The target is the Carrier domain-containing protein from Rhodobacterales.

Target sequence: MPENTVSDQAMRAFLRSSVARIAKRPVEEIDDETPIQDYGLTSLEVVILSGSLEDEFGLEIDPALVFEFRTIDLVCERLAGDRG

Starting nanobody, numbered sequentially along the chain: DVQLVESGGGLVQPGGSLRLSCAASGRTERSIMYGWFRQAPGKAREFVVAIRQNGRTYDAVSLEGRFTISRDNAKNTVYLQINSLRPEDTAVYYCASVTPNPDYGGSPGDYEEYWGQGTLVTVSS

Backbone model:
């Protein structure tokens, strides 16, 4: 998993920053273990977040995975596994 | 600034199919995404499908590919095709669109959401 450590940190940082921007909160308040929707994001905003993640990292992401896994930590773990 | 009107809901039998329409009007040229959501009685509104400006589509994995979104740019209309209908698909279906609003603080993360009034789909049990 060494090659995923750097890209995993970048993905986590991007997700924290994106959630903070959408929720209008300081990025320091965003933690990887709190459900993303607990910061007040609507379901539509979660879909937008998923699209932004796809665009930033060149991935194909199903927004249902974000709804299902809910937190930055779990989303990033699932995406690391999918990249193999 | 954007008006959305859903149509095509009704009563259908299990196993049947239905196509919903979402007619968009107003200043739609800035819309970056359209989506379909649904809300069953007593439940939270949930994501069904979406289509982005670049043509990329998303669908909820739990719906097993039974829901397909498409867009007719000439008619400024978005469609939801629902196949293999089940009683649990009974819900009010809402169309939504997203427009970036860079004027609100200048942040690219600011979005305007527009929602239709919804159309009821009832699948007989």
């Amino acid at each position: 998993m060494p090659e995923n450590t750097v890209s995993d940190q970048a993905m986590r940082a991007f997700l924290r920053s994106s959630v903070a921007r959408i929720a209008k909160r300081p990025v320091e308040e965003i933690d990887d273990e709190t459900p993303i929707q607990d910061y007040g994001l609507t379901s539509l905003e979660v879909v937008i977040l998923s699209g932004s993640l796809e665009d930033e990292f060149g991935l194909e992401i199903d927004p249902a995975l974000v709804f299902e896994f809910r937190t930055i930590d779990l989303v990033c773990e699932r995406l690391a596994g999918d990249r193999g | 600034d954007v008006q959305l009107v859903e149509s095509g809901g009704g009563l259908v039998q299990p196993g049947g199919s239905l196509r919903l329409s979402c007619a968009a009007s107003g200043r739609t040229e800035r819309s970056i995404m359209y989506g379909w959501f649904r809300q069953a009685p007593g439940k939270a509104r949930e994501f069904v499908v979406a289509i982005r400006q670049n043509g990329r589509t998303y669908d909820a994995v739990s719906l097993e590919g039974r829901f397909t979104i498409s867009r007719d740019n000439a008619k400024n209309t978005v469609y939801l095709q629902i196949n293999s209908l089940r009683p649990e698909d009974t819900a009010v279906y809402y169309c939504a669109s997203v427009t970036p609003n860079p004027d609100y603080g200048g942040s690219p993360g600011d979005y305007e959401e527009y929602w239709g009034q919804g159309t009821l789909v009832t699948v007989s049990s």

All structures and binding effects described here are computed predictions, not measurements.

Problem: What does p.Tyr111Glu do in the binder's CDR3?

Solution: Predicted binding is about the same, so the starting design remains the baseline. Glutamate rests against target Ile48 as tyrosine did, suggesting that this contact needs no aromatic ring.

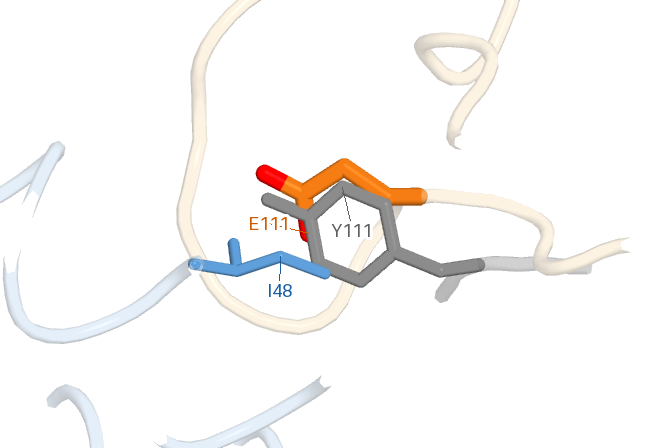
The p.Tyr111Glu mutation beside target Ile48, with the old side chain gray, the new one orange and target residues blue. Dashes in these pictures mark polar contacts in a single prediction; the text counts only contacts that most of the models share.

Problem: How does p.Arg52Asn fare in CDR2?

Solution: It is predicted to weaken binding and is dropped. Arginine lies against target Gly51 and forms salt bridges with target Glu54 and Asp55. The asparagine candidate cannot be placed reliably, but losing arginine's hold on this acidic helix is the likely cost.

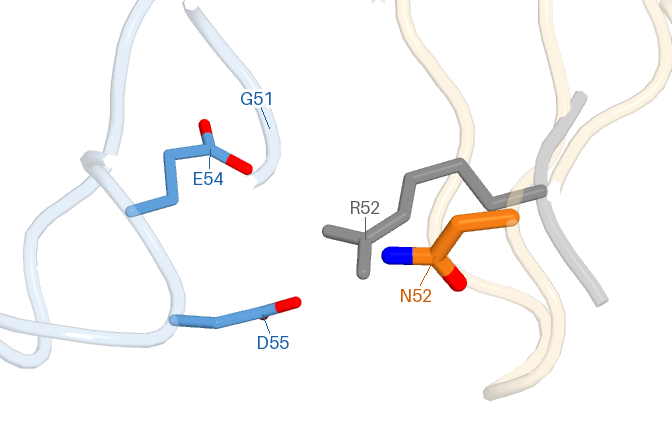
The p.Arg52Asn mutation with target Gly51, Glu54 and Asp55.

Problem: What happens with p.Tyr111Val in CDR3?

Solution: The calculation shows no real preference, and the baseline stays. The shorter valine only grazes target Ile48, while binder Ser107 gains packing and a hydrogen bond with target Arg21, which may compensate.

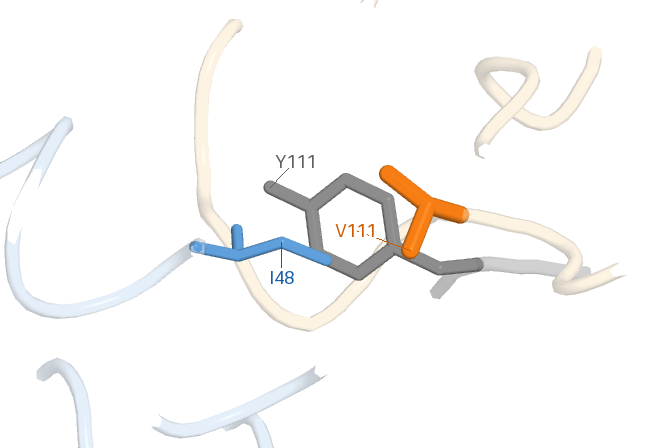
The p.Tyr111Val mutation beside target Ile48.

Problem: What is the effect of p.Tyr58Gln in CDR2?

Solution: The modelled interface improves, and this candidate becomes the baseline. Tyrosine packed against target Val47 and Pro63. Glutamine keeps Pro63, lies against target Glu54 and hydrogen-bonds to target Ser50, so a flexible amide appears to suit this partly polar spot. Elsewhere, binder Val61 gains a backbone hydrogen bond to target Asp62, and binder Ala96 and Glu113 settle against target Leu44 and Thr42, respectively.

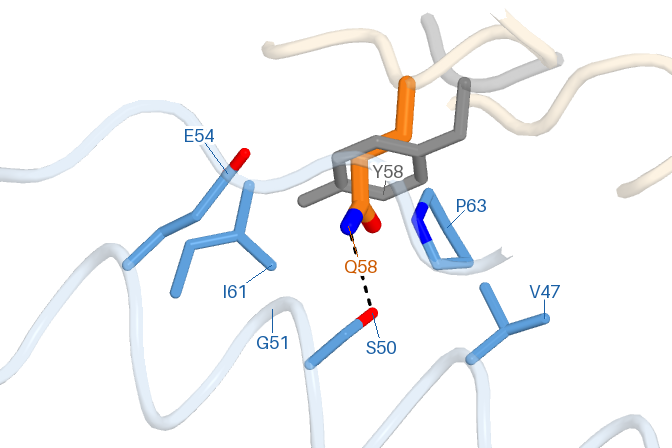
The p.Tyr58Gln mutation with target Val47, Ser50, Gly51, Glu54, Ile61 and Pro63.

Problem: With Gln58 in the binder, how does p.Arg52Asn do?

Solution: It is predicted to bind far worse and is discarded. Here arginine hydrogen-bonds to the backbone of target Gly51 as well as pairing with target Glu54 and Asp55. The candidate again has no trustworthy placement, and a short, neutral side chain presumably cannot do arginine's work.

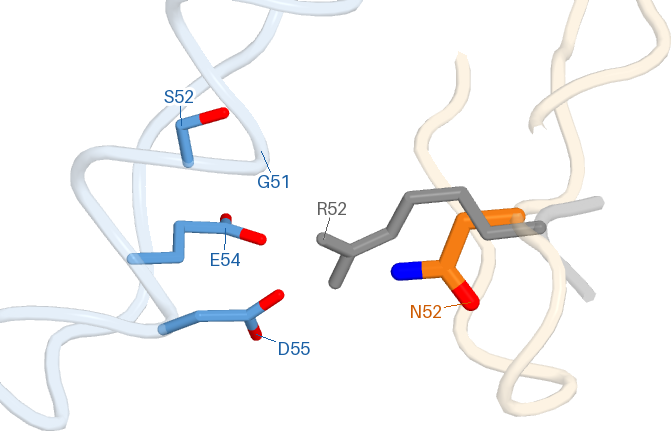
The p.Arg52Asn mutation with target Gly51, Ser52, Glu54 and Asp55.

Problem: What follows from p.Pro108Gly in CDR3?

Solution: Predicted binding hardly moves, leaving the baseline in place. Proline leaned on target Arg21, whereas glycine just brushes target Lys24. The proline contact seems to contribute little.

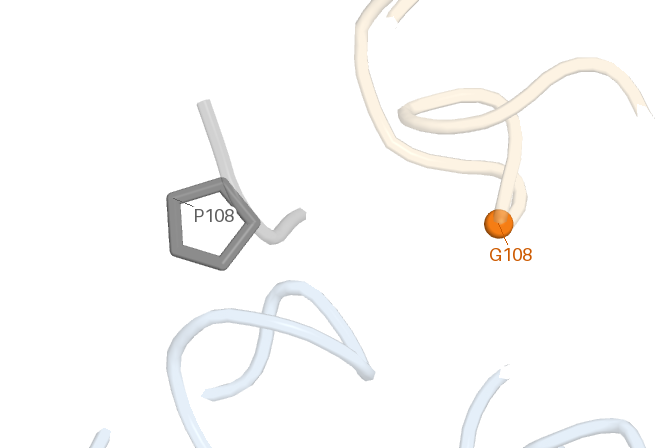
The p.Pro108Gly mutation, with the old binder laid onto the new pose and no target residue close enough to draw.

Problem: How does p.Ala96Met, at the base of CDR3, affect the complex?

Solution: The calculation strongly disfavors it, so alanine stays. Alanine's methyl group sits against target Leu44, which binder Phe37, Val98 and Trp115 also contact. Methionine may overfill this space, though the candidate's position on the target is too uncertain to confirm that.

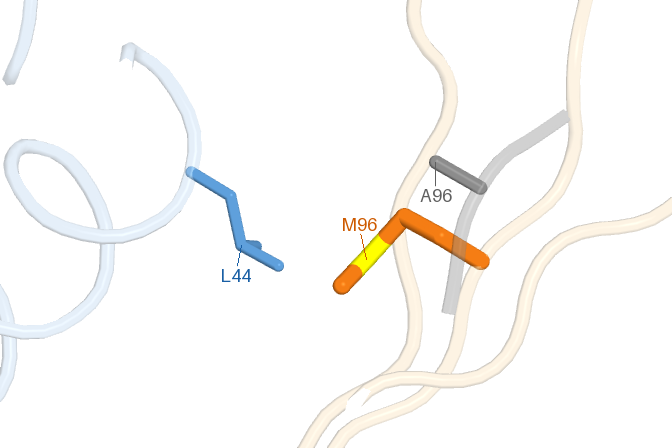
The p.Ala96Met mutation beside target Leu44.

Problem: What does the charge reversal p.Asp59Arg do in CDR2?

Solution: It is predicted to strengthen binding and joins Gln58 in the baseline. Both side chains make only glancing contact with target Asp62 and Pro63. Binder Gln58 gains a hydrogen bond to the backbone of target Val47 but stops packing against target Glu54. These contacts do not clearly explain the gain, although a positive charge may suit the acidic surroundings.

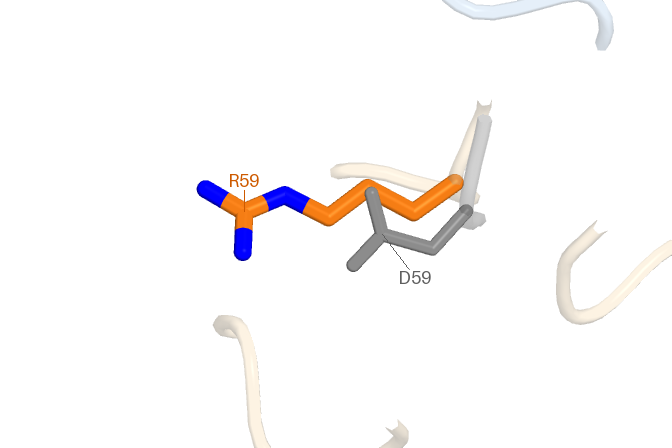
The p.Asp59Arg mutation, with no target residue close enough to draw.

Problem: How does p.Pro108Ser compare in CDR3?

Solution: It comes out level in the prediction and is not kept. Proline in this baseline only skims target Arg21, as does serine, so there is little contact to lose.

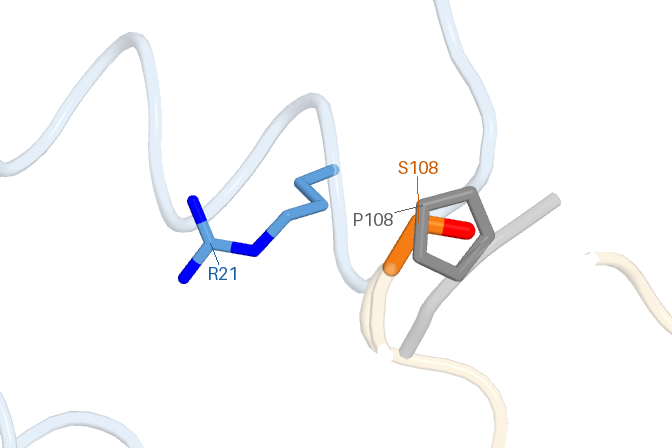
The p.Pro108Ser mutation beside target Arg21.

Problem: What comes of p.Met33Trp in CDR1?

Solution: The modelled interface deteriorates, and methionine is retained. Both residues pack against the target's hydrophobic Leu44, Val47 and Ile48. With tryptophan, however, binder Gln58, Ala96 and Tyr111 lose their packing against target Pro63, Leu44 and Ile48, respectively. The bulky, rigid ring probably holds its neighbors away from the target.

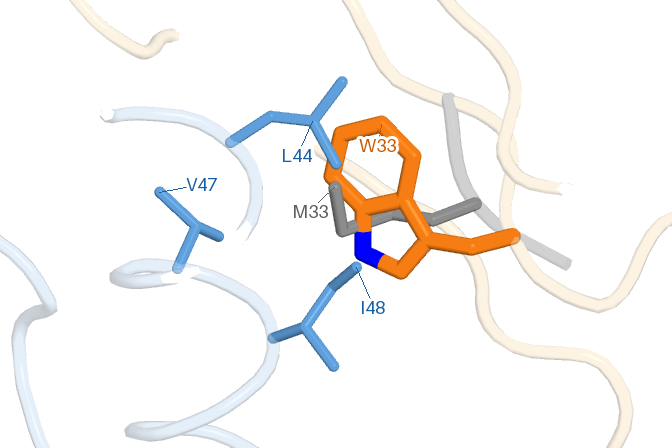
The p.Met33Trp mutation with target Leu44, Val47 and Ile48.

Problem: What does p.Asp110Phe change in CDR3?

Solution: Predicted binding is much as before, and the baseline stands. Phenylalanine keeps aspartate's packing against target Lys24 but gives up the salt bridge. A new hydrogen bond from the backbone of binder Gly109 to that lysine may offset the loss.

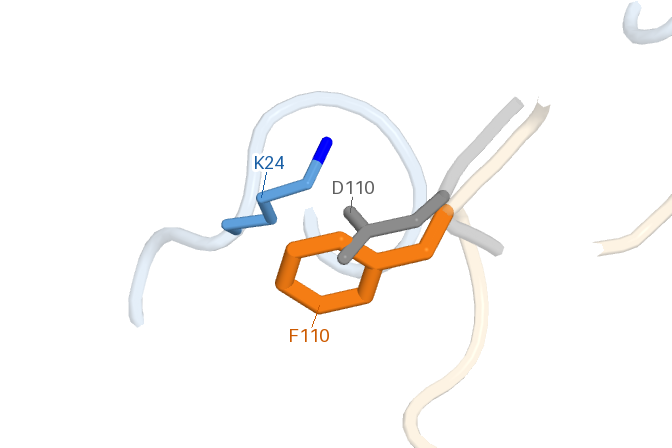
The p.Asp110Phe mutation beside target Lys24.

Problem: How does the binder respond to p.Ser97Tyr in CDR3?

Solution: The calculation neither favors nor disfavors it, so serine remains. Serine is only in faint contact with target Leu44, and tyrosine makes no lasting contact with the target. This side chain probably points away from the interface.

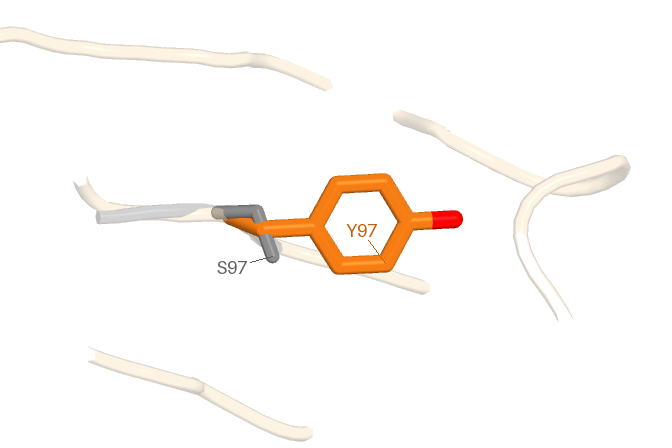
The p.Ser97Tyr mutation, with no target residue close enough to draw.

Problem: Where does p.Gln58Glu leave the CDR2 interface?

Solution: The candidate comes out behind in the prediction and is set aside. Glutamine hydrogen-bonds to target Ser50 and the backbone of target Val47. Glutamate packs against target Val47 and Pro63, but loses those bonds and puts a negative charge near target Glu54. Losing the amide donor and adding repulsion likely outweigh binder Arg56's new contacts with target Glu54 and Leu59.

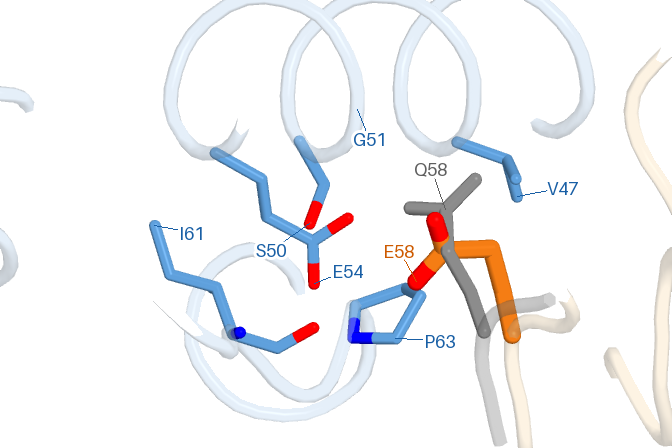
The p.Gln58Glu mutation with target Val47, Ser50, Gly51, Glu54, Ile61 and Pro63.

Problem: What does p.Ala50Ser do in the binder's CDR2?

Solution: This candidate is predicted to bind better and becomes the baseline, carrying Gln58 and Arg59 with it. Serine, like alanine, scarcely reaches target Val47, so the effect seems indirect. Binder Asn54 gains a hydrogen bond to target Asp55, binder Arg56 gains one to the backbone of target Leu59, and binder Gln58 packs against target Glu54 again. Binder Met33 loses its packing with target Ile48, and Gln58 its bond to target Val47. The hydroxyl may subtly reposition CDR2.

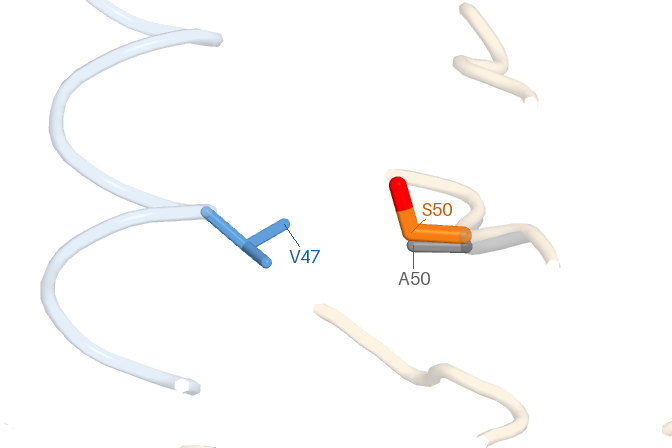
The p.Ala50Ser mutation beside target Val47.

Problem: What is the result of p.Glu113Arg in CDR3?

Solution: It is predicted to weaken binding and is not adopted. Glutamate packs against target Thr42 and Leu44 and hydrogen-bonds to Thr42, despite the like charge of target Glu45 nearby. Arginine keeps Leu44 and forms a salt bridge with Glu45, but loses Thr42. The threonine contact appears to be worth more than the charge pair.

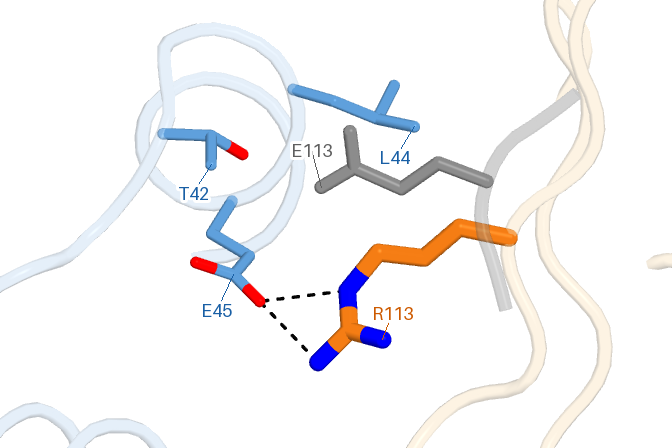
The p.Glu113Arg mutation with target Thr42, Leu44 and Glu45.

Problem: How does p.Arg52Lys fare in CDR2?

Solution: The modelled interface deteriorates sharply, so arginine stays. Lysine keeps the salt bridges to target Glu54 and Asp55 and trades packing against target Gly51 for a hydrogen bond to its backbone. Binder Asn54 loses its bond to target Asp55. These modest changes only partly explain so large a drop, but they suggest that arginine's flat guanidinium group supplies more than charge.

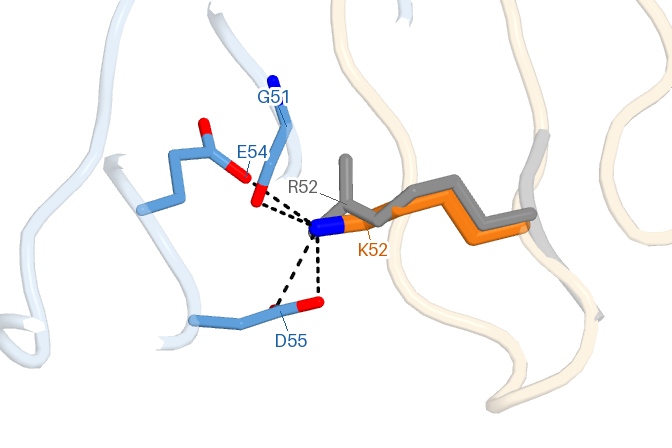
The p.Arg52Lys mutation with target Gly51, Glu54 and Asp55.

Problem: What happens with p.Gln58Leu in CDR2?

Solution: The calculation disfavors it, and glutamine is kept. In this baseline, glutamine hydrogen-bonds to target Ser50, Glu54 and the backbone of Ile61. Leucine merely packs against target Ser50 and Pro63. Binder Phe47 gains contact with target Phe67, but binder Asn54 and Arg56 lose hydrogen bonds, and binder Asp110 stops packing against target Lys24. Glutamine's amide seems to help organize the surrounding contacts.

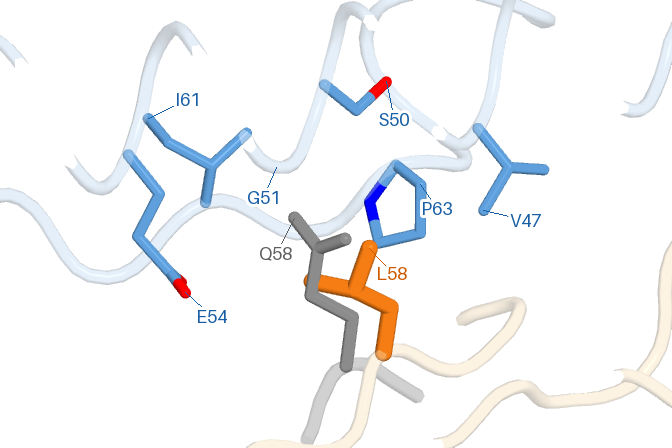
The p.Gln58Leu mutation with target Val47, Ser50, Gly51, Glu54, Ile61 and Pro63.

Problem: What difference does p.Tyr111Met make in CDR3?

Solution: The prediction is essentially unchanged, as is the baseline. Methionine takes over tyrosine's contact with target Ile48, which binder Ile32 and Met33 now also pack against. Extra packing here apparently adds little.

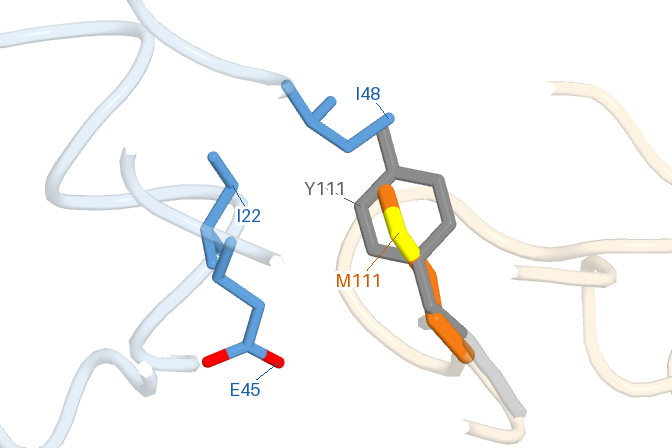
The p.Tyr111Met mutation with target Ile22, Glu45 and Ile48.

Problem: How does p.Glu113Val do in CDR3?

Solution: It comes out far behind in the prediction and is dropped. Valine removes the like charge near target Glu45 and still meets target Leu44 but, like arginine, loses target Thr42. Also gone are binder Arg56's salt bridge with target Asp55 and the packing of binder Ala96 and Asp110 against target Leu44 and Lys24. Glutamate's hold on Thr42 may steady the whole interface.

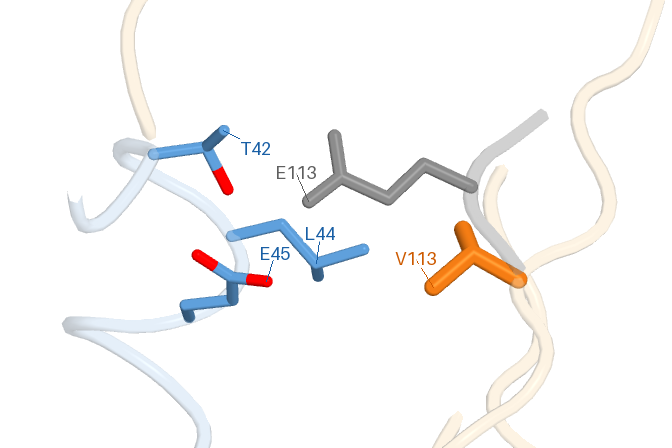
The p.Glu113Val mutation with target Thr42, Leu44 and Glu45.

The best design carries p.Ala50Ser/p.Tyr58Gln/p.Asp59Arg. It is predicted to bind far better than the starting nanobody, with moderate confidence in the modelled interface.

Final sequence: DVQLVESGGGLVQPGGSLRLSCAASGRTERSIMYGWFRQAPGKAREFVVSIRQNGRTQRAVSLEGRFTISRDNAKNTVYLQINSLRPEDTAVYYCASVTPNPDYGGSPGDYEEYWGQGTLVTVSS

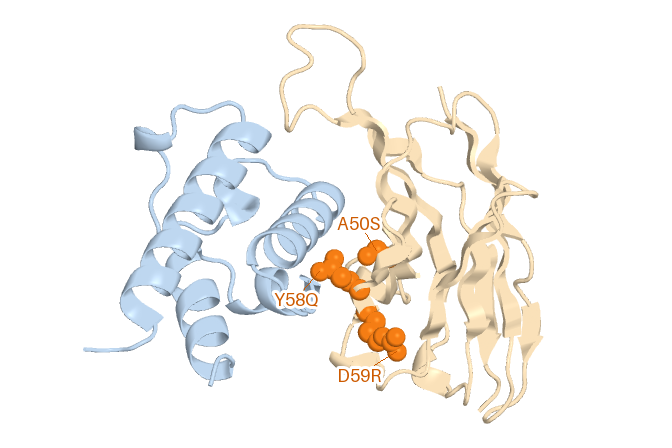
The final complex, with the target pale blue, the binder pale orange and the side chains that differ from the start as orange spheres.

The predictions favor a binder that covers the target's hydrophobic Leu44, Val47 and Ile48 without crowding them. Binder Met33, Phe37, Phe47, Ala96, Val98 and Trp115 provide that cover, and enlarging position 33 or 96 is disfavored.

Around target Ser50, Glu54 and Asp55, the calculation prefers arginine at binder position 52 and a neutral amide at 58, with binder Asn54 and Arg56 adding polar contacts. Serine at binder position 50 and arginine at 59 are also favored, probably indirectly. Binder position 113 does best with glutamate, which hydrogen-bonds to target Thr42.

The substitutions to avoid on these predictions are asparagine or lysine at binder position 52, an acidic or hydrophobic residue at 58, and anything at 113 that gives up target Thr42, even for a salt bridge. Binder positions 97, 108, 110 and 111 tolerate the changes tried, with no clear predicted gain.